Researcher: The binder covers a helical surface of an RxLR effector protein from Phytophthora parasitica, where lysines and arginines border a hydrophobic patch.

The target sequence: MARADAFNKKAELLAKHQTWIAKGMSVDDAFNAYKLQNKGRAIFGSDDVVDWAKFVKIEAGKENVGVKVLESLQKQYSDVVLARMIQSATTSSNPRVSKLATKVQTAQFTKWKNNLVGLKDVKKNLKAQVDAEAWSTVNRDLVKAYEIFRAS

The starting minibinder: MSEELREAKRIGKRLYRKNRRKIFRKVGSDEDGLLFATAIAYVELYAPGDDGIEFKSNEEIVDYYSEFIDEVIEMSADLLLRIARNL

In silico complex, binder last:
Amino acid sequence: MARADAFNKKAELLAKHQTWIAKGMSVDDAFNAYKLQNKGRAIFGSDDVVDWAKFVKIEAGKENVGVKVLESLQKQYSDVVLARMIQSATTSSNPRVSKLATKVQTAQFTKWKNNLVGLKDVKKNLKAQVDAEAWSTVNRDLVKAYEIFRAS
Amino acid sequence: MSEELREAKRIGKRLYRKNRRKIFRKVGSDEDGLLFATAIAYVELYAPGDDGIEFKSNEEIVDYYSEFIDEVIEMSADLLLRIARNL
Repeated sequence: MARADAFNKKAELLAKHQTWIAKGMSVDDAFNAYKLQNKGRAIFGSDDVVDWAKFVKIEAGKENVGVKVLESLQKQYSDVVLARMIQSATTSSNPRVSKLATKVQTAQFTKWKNNLVGLKDVKKNLKAQVDAEAWSTVNRDLVKAYEIFRAS
Repeated sequence: MSEELREAKRIGKRLYRKNRRKIFRKVGSDEDGLLFATAIAYVELYAPGDDGIEFKSNEEIVDYYSEFIDEVIEMSADLLLRIARNL
């Protein structure tokens, strides 16, 4: 049955992740095992990023998923490029992707606020990107999202 | 046992208690009913899939999986044994 096969896939994923925990694998080890380093800017379009986040929940605890995912991704992408990728992912039609992106954005914005990063700093860094025009809608929405976050 | 399995057992016990009549009617055994409830809790907490279903409540989870409960129980016994061996 298709429903039984779906459950079995969930069970196999859970068993895989628990085996990785028993082996002492880190969040970064799981990132590499999922080959997410090969996805480029399409990483949030990958089914594997959601599965990796499920491992992060087990390894780091549910309250730490956003922070730990952010830390791992910051090893792969510049802060501003990552911010654009996250903002775009917050509107994903896949609710597990958009929920994950929102957690990661909250973690990134928290770090920006704690480090006294202002709206003008974010605007300047976004404008400096060679593809800033192609991403102008996402960049505007990102600045607005940070403005709302800082006021809360 | 892992913190994840301990949490799943705690939630599964509560889930089975609240749904015992409908689950027990199908499986005839408290042992199998608790195994079922623990496994679906474990899976939905830590490995929810992209099967297109967003559950609004624990009761929806029980109703959904109860329709193919024998298959779930069979796979759940193997799953929990494999995880326990690795912990």

Modeller: The structures are computed rather than measured, so every effect on binding is a prediction.

Researcher: What's the verdict on valine in place of binder Ile40, which grazes target Phe7, with isoleucine in place of binder Val43, which rests against target Phe7 and Lys10?

Modeller: Unfavorable: much weaker predicted binding. No reliable pose emerges, suggesting that helix 2 is sensitive to side-chain shape.

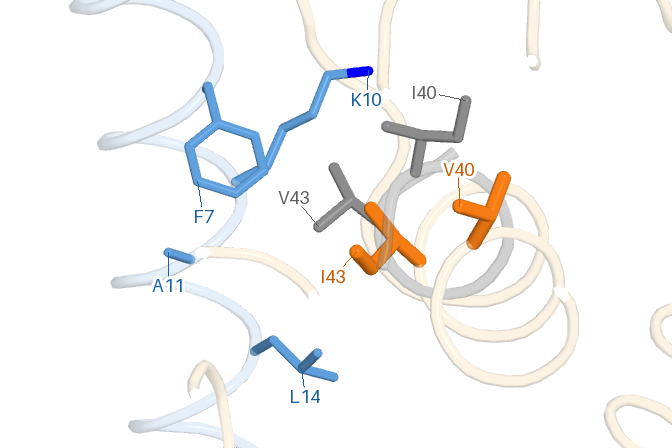
Valine in place of Ile40 and isoleucine in place of Val43 (old gray, new orange), with target Phe7 and Lys10 (blue). Each close-up shows one of several predicted models, with close polar atoms joined by dashes; the discussion ignores those that don't recur across predictions.

Researcher: In the binder's loop, Ala47 touches target Lys10 and Leu14, and Asp51 pairs with that lysine. Is phenylalanine in place of Ala47, with asparagine in place of Asp51, beneficial?

Modeller: No, it is predicted to be highly detrimental. The binder's placement becomes uncertain, perhaps through added bulk, lost charge or both.

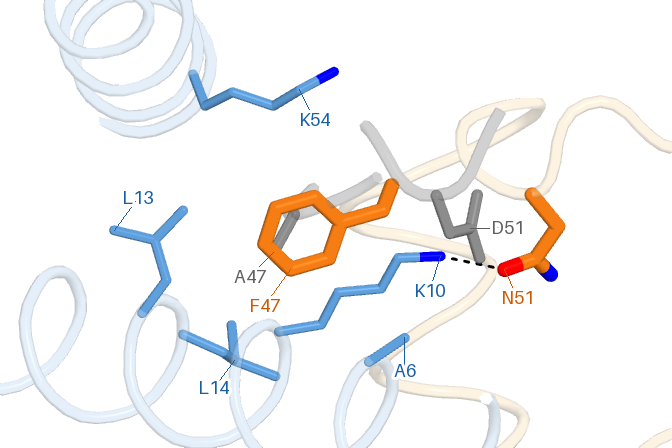
Phenylalanine in place of Ala47 and asparagine in place of Asp51, with target Lys10 and Leu14.

Researcher: Does arginine in place of that same Ala47, with aspartate in place of Glu71, which touches target Ala4, push affinity up or down?

Modeller: Neither direction, the predictions suggest. The binder shifts, and Arg47 pairs with target Asp51 but approaches target Lys54 and Arg96, so attraction and repulsion may cancel.

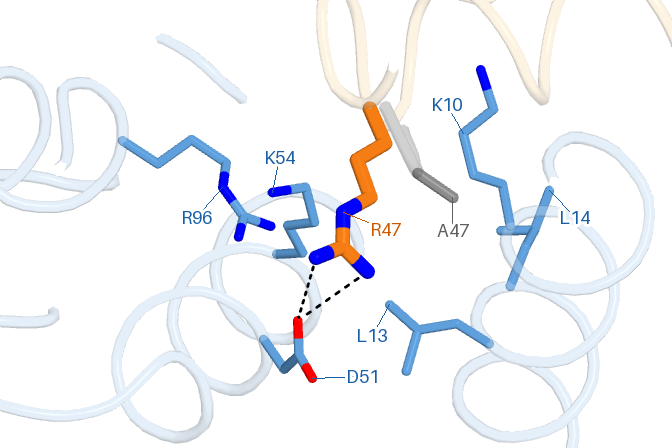
Arginine in place of Ala47, with target Asp51, Lys54 and Arg96.

Researcher: Binder Gly49 makes a backbone hydrogen bond to target Arg96, and binder Ile83 meets target Leu14 and Gln18. Should tryptophan in place of Gly49, with leucine in place of Ile83, change binding?

Modeller: Expect it to stay intact. Trp49 finds no lasting partner, while Leu83 lies against target Ala11, Leu14 and Ala15, possibly compensating.

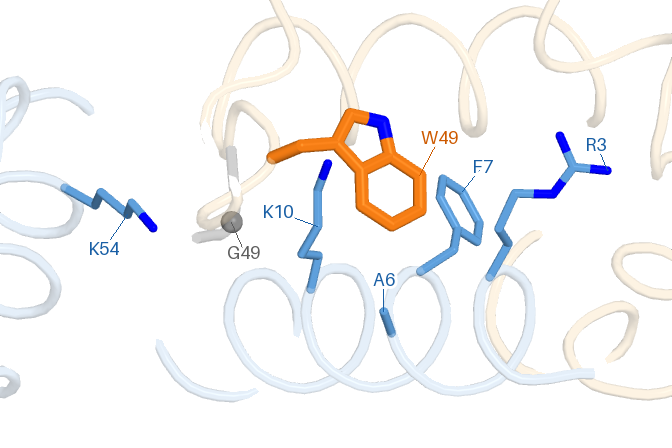
Tryptophan in place of Gly49, with target Phe7 and Lys10.

Researcher: Does affinity gain from methionine in place of Glu4, which touches target Ile58, with glutamine in place of Glu67, which pairs with target Arg3?

Modeller: No, predicted affinity falls sharply, with no dependable pose. Losing the salt bridge may contribute.

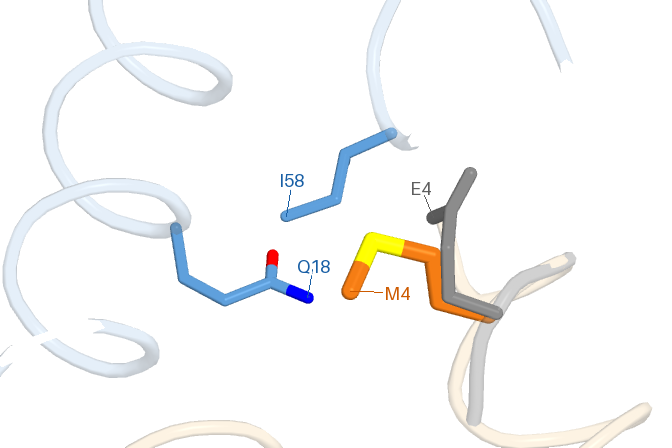
Methionine in place of Glu4, with target Gln18 and Ile58.

Researcher: What's the verdict on glutamate in place of Gly49 and histidine in place of Arg82, the respective partners of target Arg96 and Glu12?

Modeller: Unfavorable: far weaker computed binding, without a settled pose. Histidine probably gives up a salt bridge, and glutamate may disturb an already acidic loop.

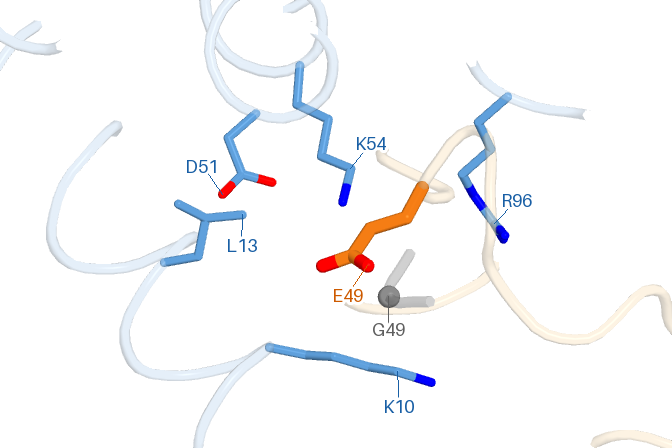
Glutamate in place of Gly49, overlaid on the parent's pose, with target Lys54 and Arg96.

Researcher: Is glutamine in place of Ser2, which brushes target Gln18, beneficial alongside threonine in place of Ile83, which contacts target Leu14 and Gln18?

Modeller: No, it is modelled as detrimental. Gln2 hydrogen-bonds to target Gln18, but the smaller, polar Thr83 loses target Leu14, a contact that may matter more.

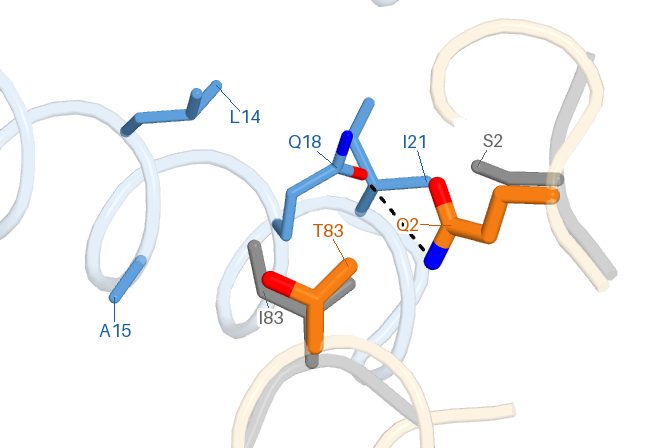
Glutamine in place of Ser2 and threonine in place of Ile83, with target Leu14 and Gln18.

Researcher: Which way does affinity move with glycine in place of Val43, against target Phe7 and Lys10, and alanine in place of Gly49, bonded to target Arg96?

Modeller: Neither way, as computed. Both new residues only skim the target, but binder Ile40 now meets target Phe7 and binder Glu4 pairs with target Lys57, perhaps making up the difference.

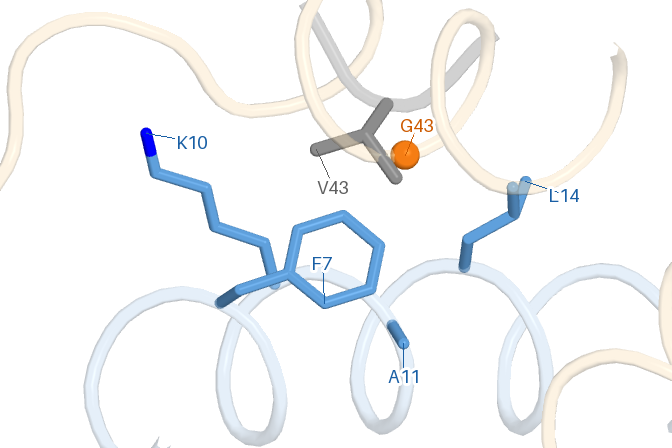
Glycine in place of Val43, with target Phe7 and Lys10.

Researcher: Binder Ala39 has no steady partner, while Tyr65 touches target Phe7 and hydrogen-bonds to target Lys10. Should phenylalanine in place of Ala39, with alanine in place of Tyr65, change binding?

Modeller: Expect a large change for the worse. The binder shifts and Phe39 reaches target Leu14, which probably cannot repay the lost tyrosine contacts.

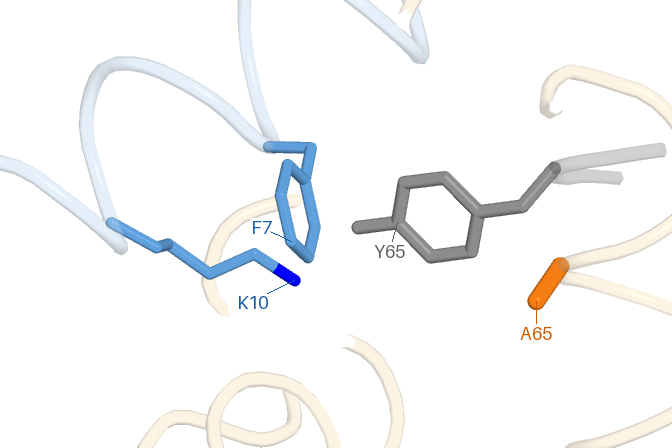
Alanine in place of Tyr65, with target Phe7 and Lys10.

Researcher: Is there a gain from glutamate in place of Gly49 and leucine in place of Asn86, where the parent hydrogen-bonds to target Arg96 and Thr19 respectively?

Modeller: No, predicted affinity drops steeply, leaving no trustworthy pose. Both variants carrying Glu49 fare badly, which casts suspicion on it, though neither isolates it.

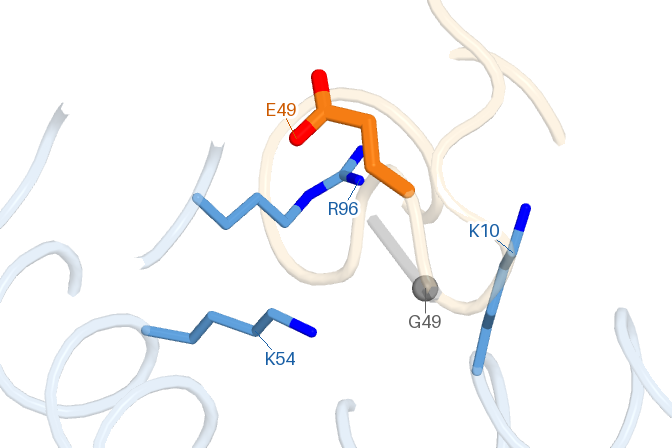
Glutamate in place of Gly49, overlaid on the parent's pose, with target Lys10 and Arg96.

Researcher: What's the verdict on just arginine in place of Ala47, the neighbor of target Lys10 and Leu14?

Modeller: Indifferent: no real predicted change. The binder shifts, and Arg47 only grazes target Lys54 and Arg96, whose positive charges presumably offer it little.

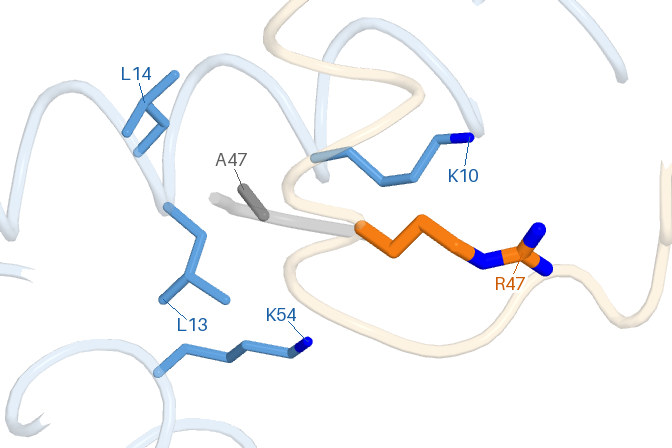
Arginine in place of Ala47, with target Lys10 and Lys54.

Researcher: Binder Leu79 covers target Ala11 and Ala15, and binder Arg82 pairs with target Glu12. Is phenylalanine in place of Leu79, with asparagine in place of Arg82, beneficial?

Modeller: No, the prediction is detrimental. Phe79 reaches target Phe7 and Leu14, but binder Met75 leaves target Phe7 and the salt bridge disappears; either loss could matter.

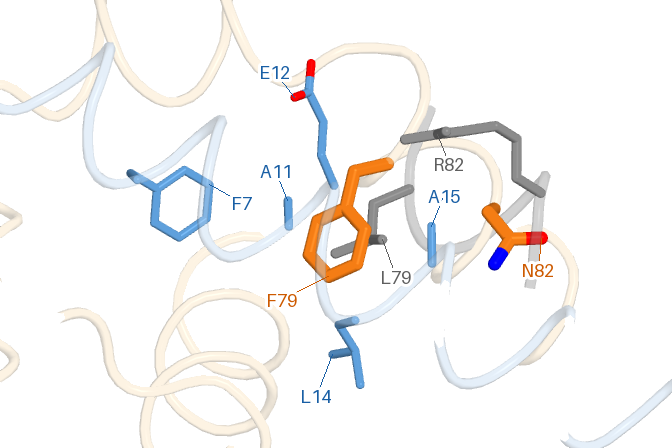
Phenylalanine in place of Leu79 and asparagine in place of Arg82, with target Phe7 and Glu12.

Researcher: Binder Glu4 touches target Ile58, and binder Met75 lies on target Ala4, Phe7 and Asn8. Does serine in place of Glu4, with lysine in place of Met75, push affinity up or down?

Modeller: Up, by prediction, making this variant the parent sequence. Ser4 hydrogen-bonds to target Gln18, while Lys75 stays against target Phe7 and Asn8. Either mutation could be responsible.

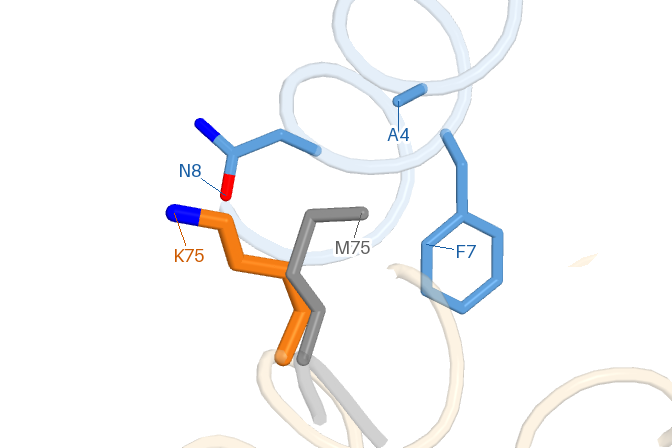
Lysine in place of Met75, with target Phe7 and Asn8.

Researcher: Should isoleucine in place of Gly49, still bonded to target Arg96, change binding?

Modeller: It is expected to leave it intact. The binder shifts and Ile49 merely brushes target Lys10, so that backbone bond seems dispensable.

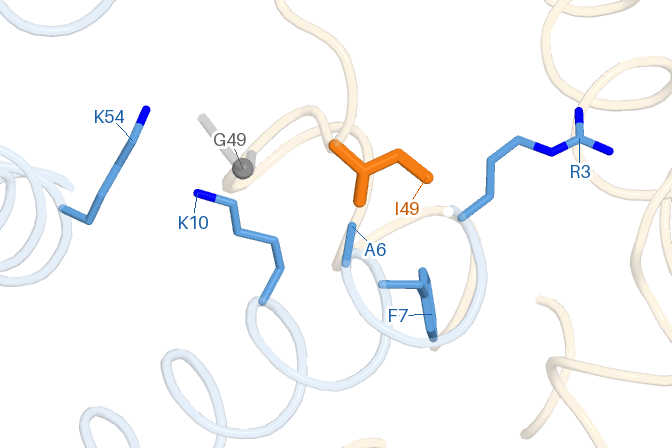
Isoleucine in place of Gly49, with target Phe7 and Lys10.

Researcher: Is tyrosine in place of Phe68, which sits in helix 3 against target Arg3 and Ala4, a gain-of-affinity mutation?

Modeller: Yes, predicted affinity improves, and it joins the parent sequence. The ring keeps its partners, but the binder shifts, bringing Ile40 onto target Phe7 and binder Tyr46 onto target Leu13 and Leu14. That hydrophobic packing may outweigh the hydrogen bonds lost from binder Ser4 and Tyr42 to target Gln18.

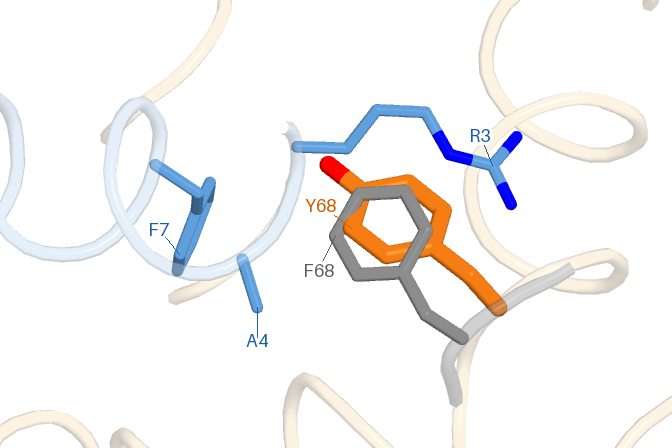
Tyrosine in place of Phe68, with target Arg3 and Ala4.

Researcher: What's the verdict on proline in place of Leu45, whose backbone bonds to target Lys57, with leucine in place of Tyr64, which leans on target Arg3?

Modeller: Unfavorable: much weaker modelled binding. The backbone bond survives, but Leu64 scarcely reaches target Arg3, and proline may strain helix 2.

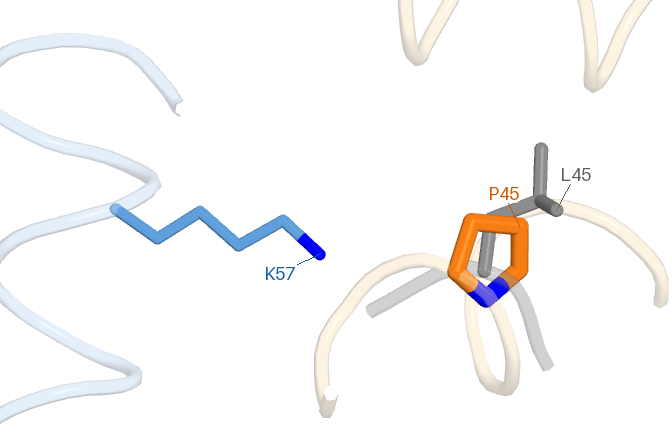
Proline in place of Leu45, with target Lys57.

Researcher: Binder Lys75 now touches target Ala4 and Asn8 and pairs with target Asp5. Is arginine in place of Lys75 beneficial?

Modeller: No, it is predicted to be inconsequential. Arginine keeps the salt bridge, so either positive side chain seems to serve.

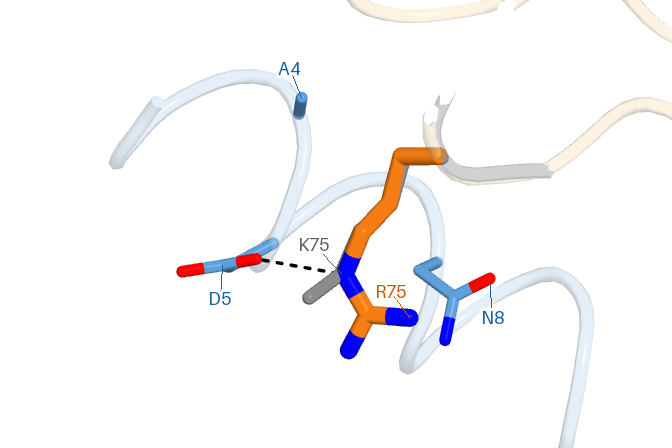
Arginine in place of Lys75, with target Ala4, Asp5 and Asn8.

Researcher: Binder Ile40 touches target Phe7. Binder Tyr46 nestles among target Leu13, Leu14, Lys54 and Ile58, hydrogen-bonding to target His17 and Lys57. Where does valine in place of Ile40, with tryptophan in place of Tyr46, push affinity?

Modeller: Up, as computed, and both enter the parent sequence. Both keep their packing partners, while Trp46 trades the bond to target His17 for one to the backbone of target Lys54. Its larger ring may fill this site better, though valine could contribute.

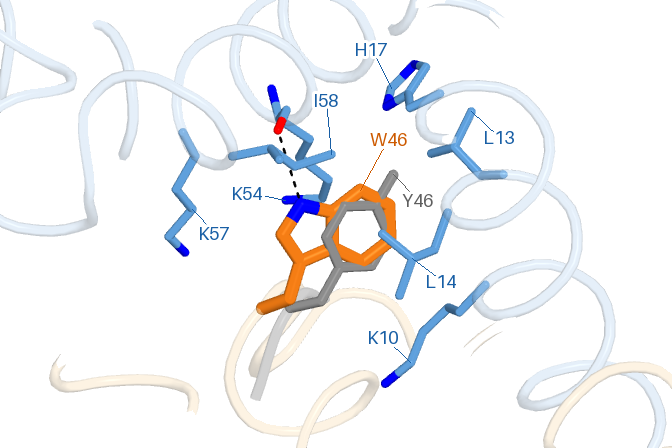
Tryptophan in place of Tyr46, with target Leu13, Leu14, Lys54 and Ile58.

Researcher: Should glutamate in place of Leu34, which lacks steady target contact, with tyrosine in place of Trp46 in that same hydrophobic site, change binding?

Modeller: Expect a change for the worse. Tyr46 regains target His17 but loses the bond to target Lys54's backbone, and binder Pro48 releases target Lys99. This fits a preference for tryptophan, although Glu34 might destabilize the binder itself.

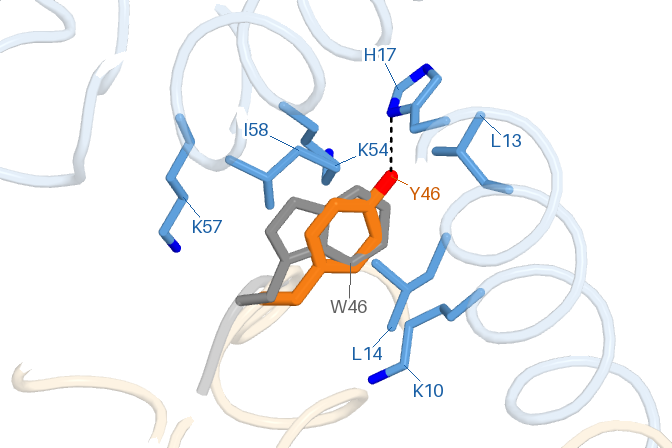
Tyrosine in place of Trp46, with target His17 and Lys54.

Researcher: Which design is best overall?

Modeller: The one carrying Ser4, Val40, Trp46, Tyr68 and Lys75. It is predicted to bind far better than the start, with a confidently modelled interface.

Its sequence: MSESLREAKRIGKRLYRKNRRKIFRKVGSDEDGLLFATAVAYVELWAPGDDGIEFKSNEEIVDYYSEYIDEVIEKSADLLLRIARNL

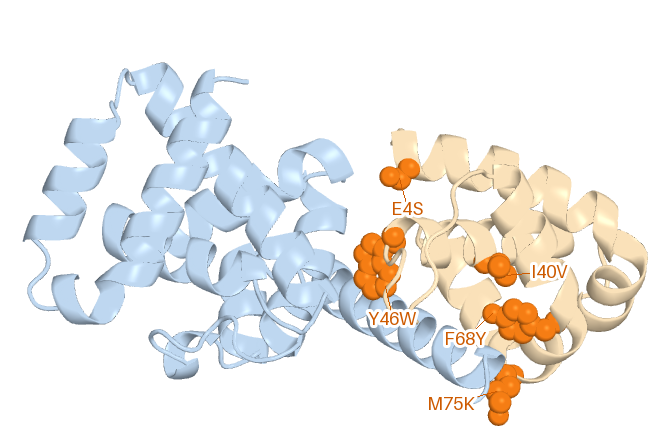
The final complex, target pale blue and binder pale orange, with mutated side chains as orange spheres.

Researcher: What does this target want from a binder?

Modeller: The predictions favor hydrophobic cover for target Phe7 and Leu14, supplied by binder Val40, Trp46, Tyr65 and Ile83, plus aromatic rings at binder Tyr64 and Tyr68 against target Arg3. Only Tyr68 is shown to help on its own.

Around that core they favor complementary charges: binder Glu44 and Asp51 for target Lys10, binder Asp50 for target Lys54 and Arg96, binder Glu67 for target Arg3, and lysine or arginine at binder position 75 for target Asp5.

Judging from paired mutations, they disfavor shrinking binder Tyr64 or Tyr65, neutralizing binder Asp51 or Glu67, and introducing proline at 45, phenylalanine at 47, glutamate at the otherwise tolerant 49, or threonine at 83.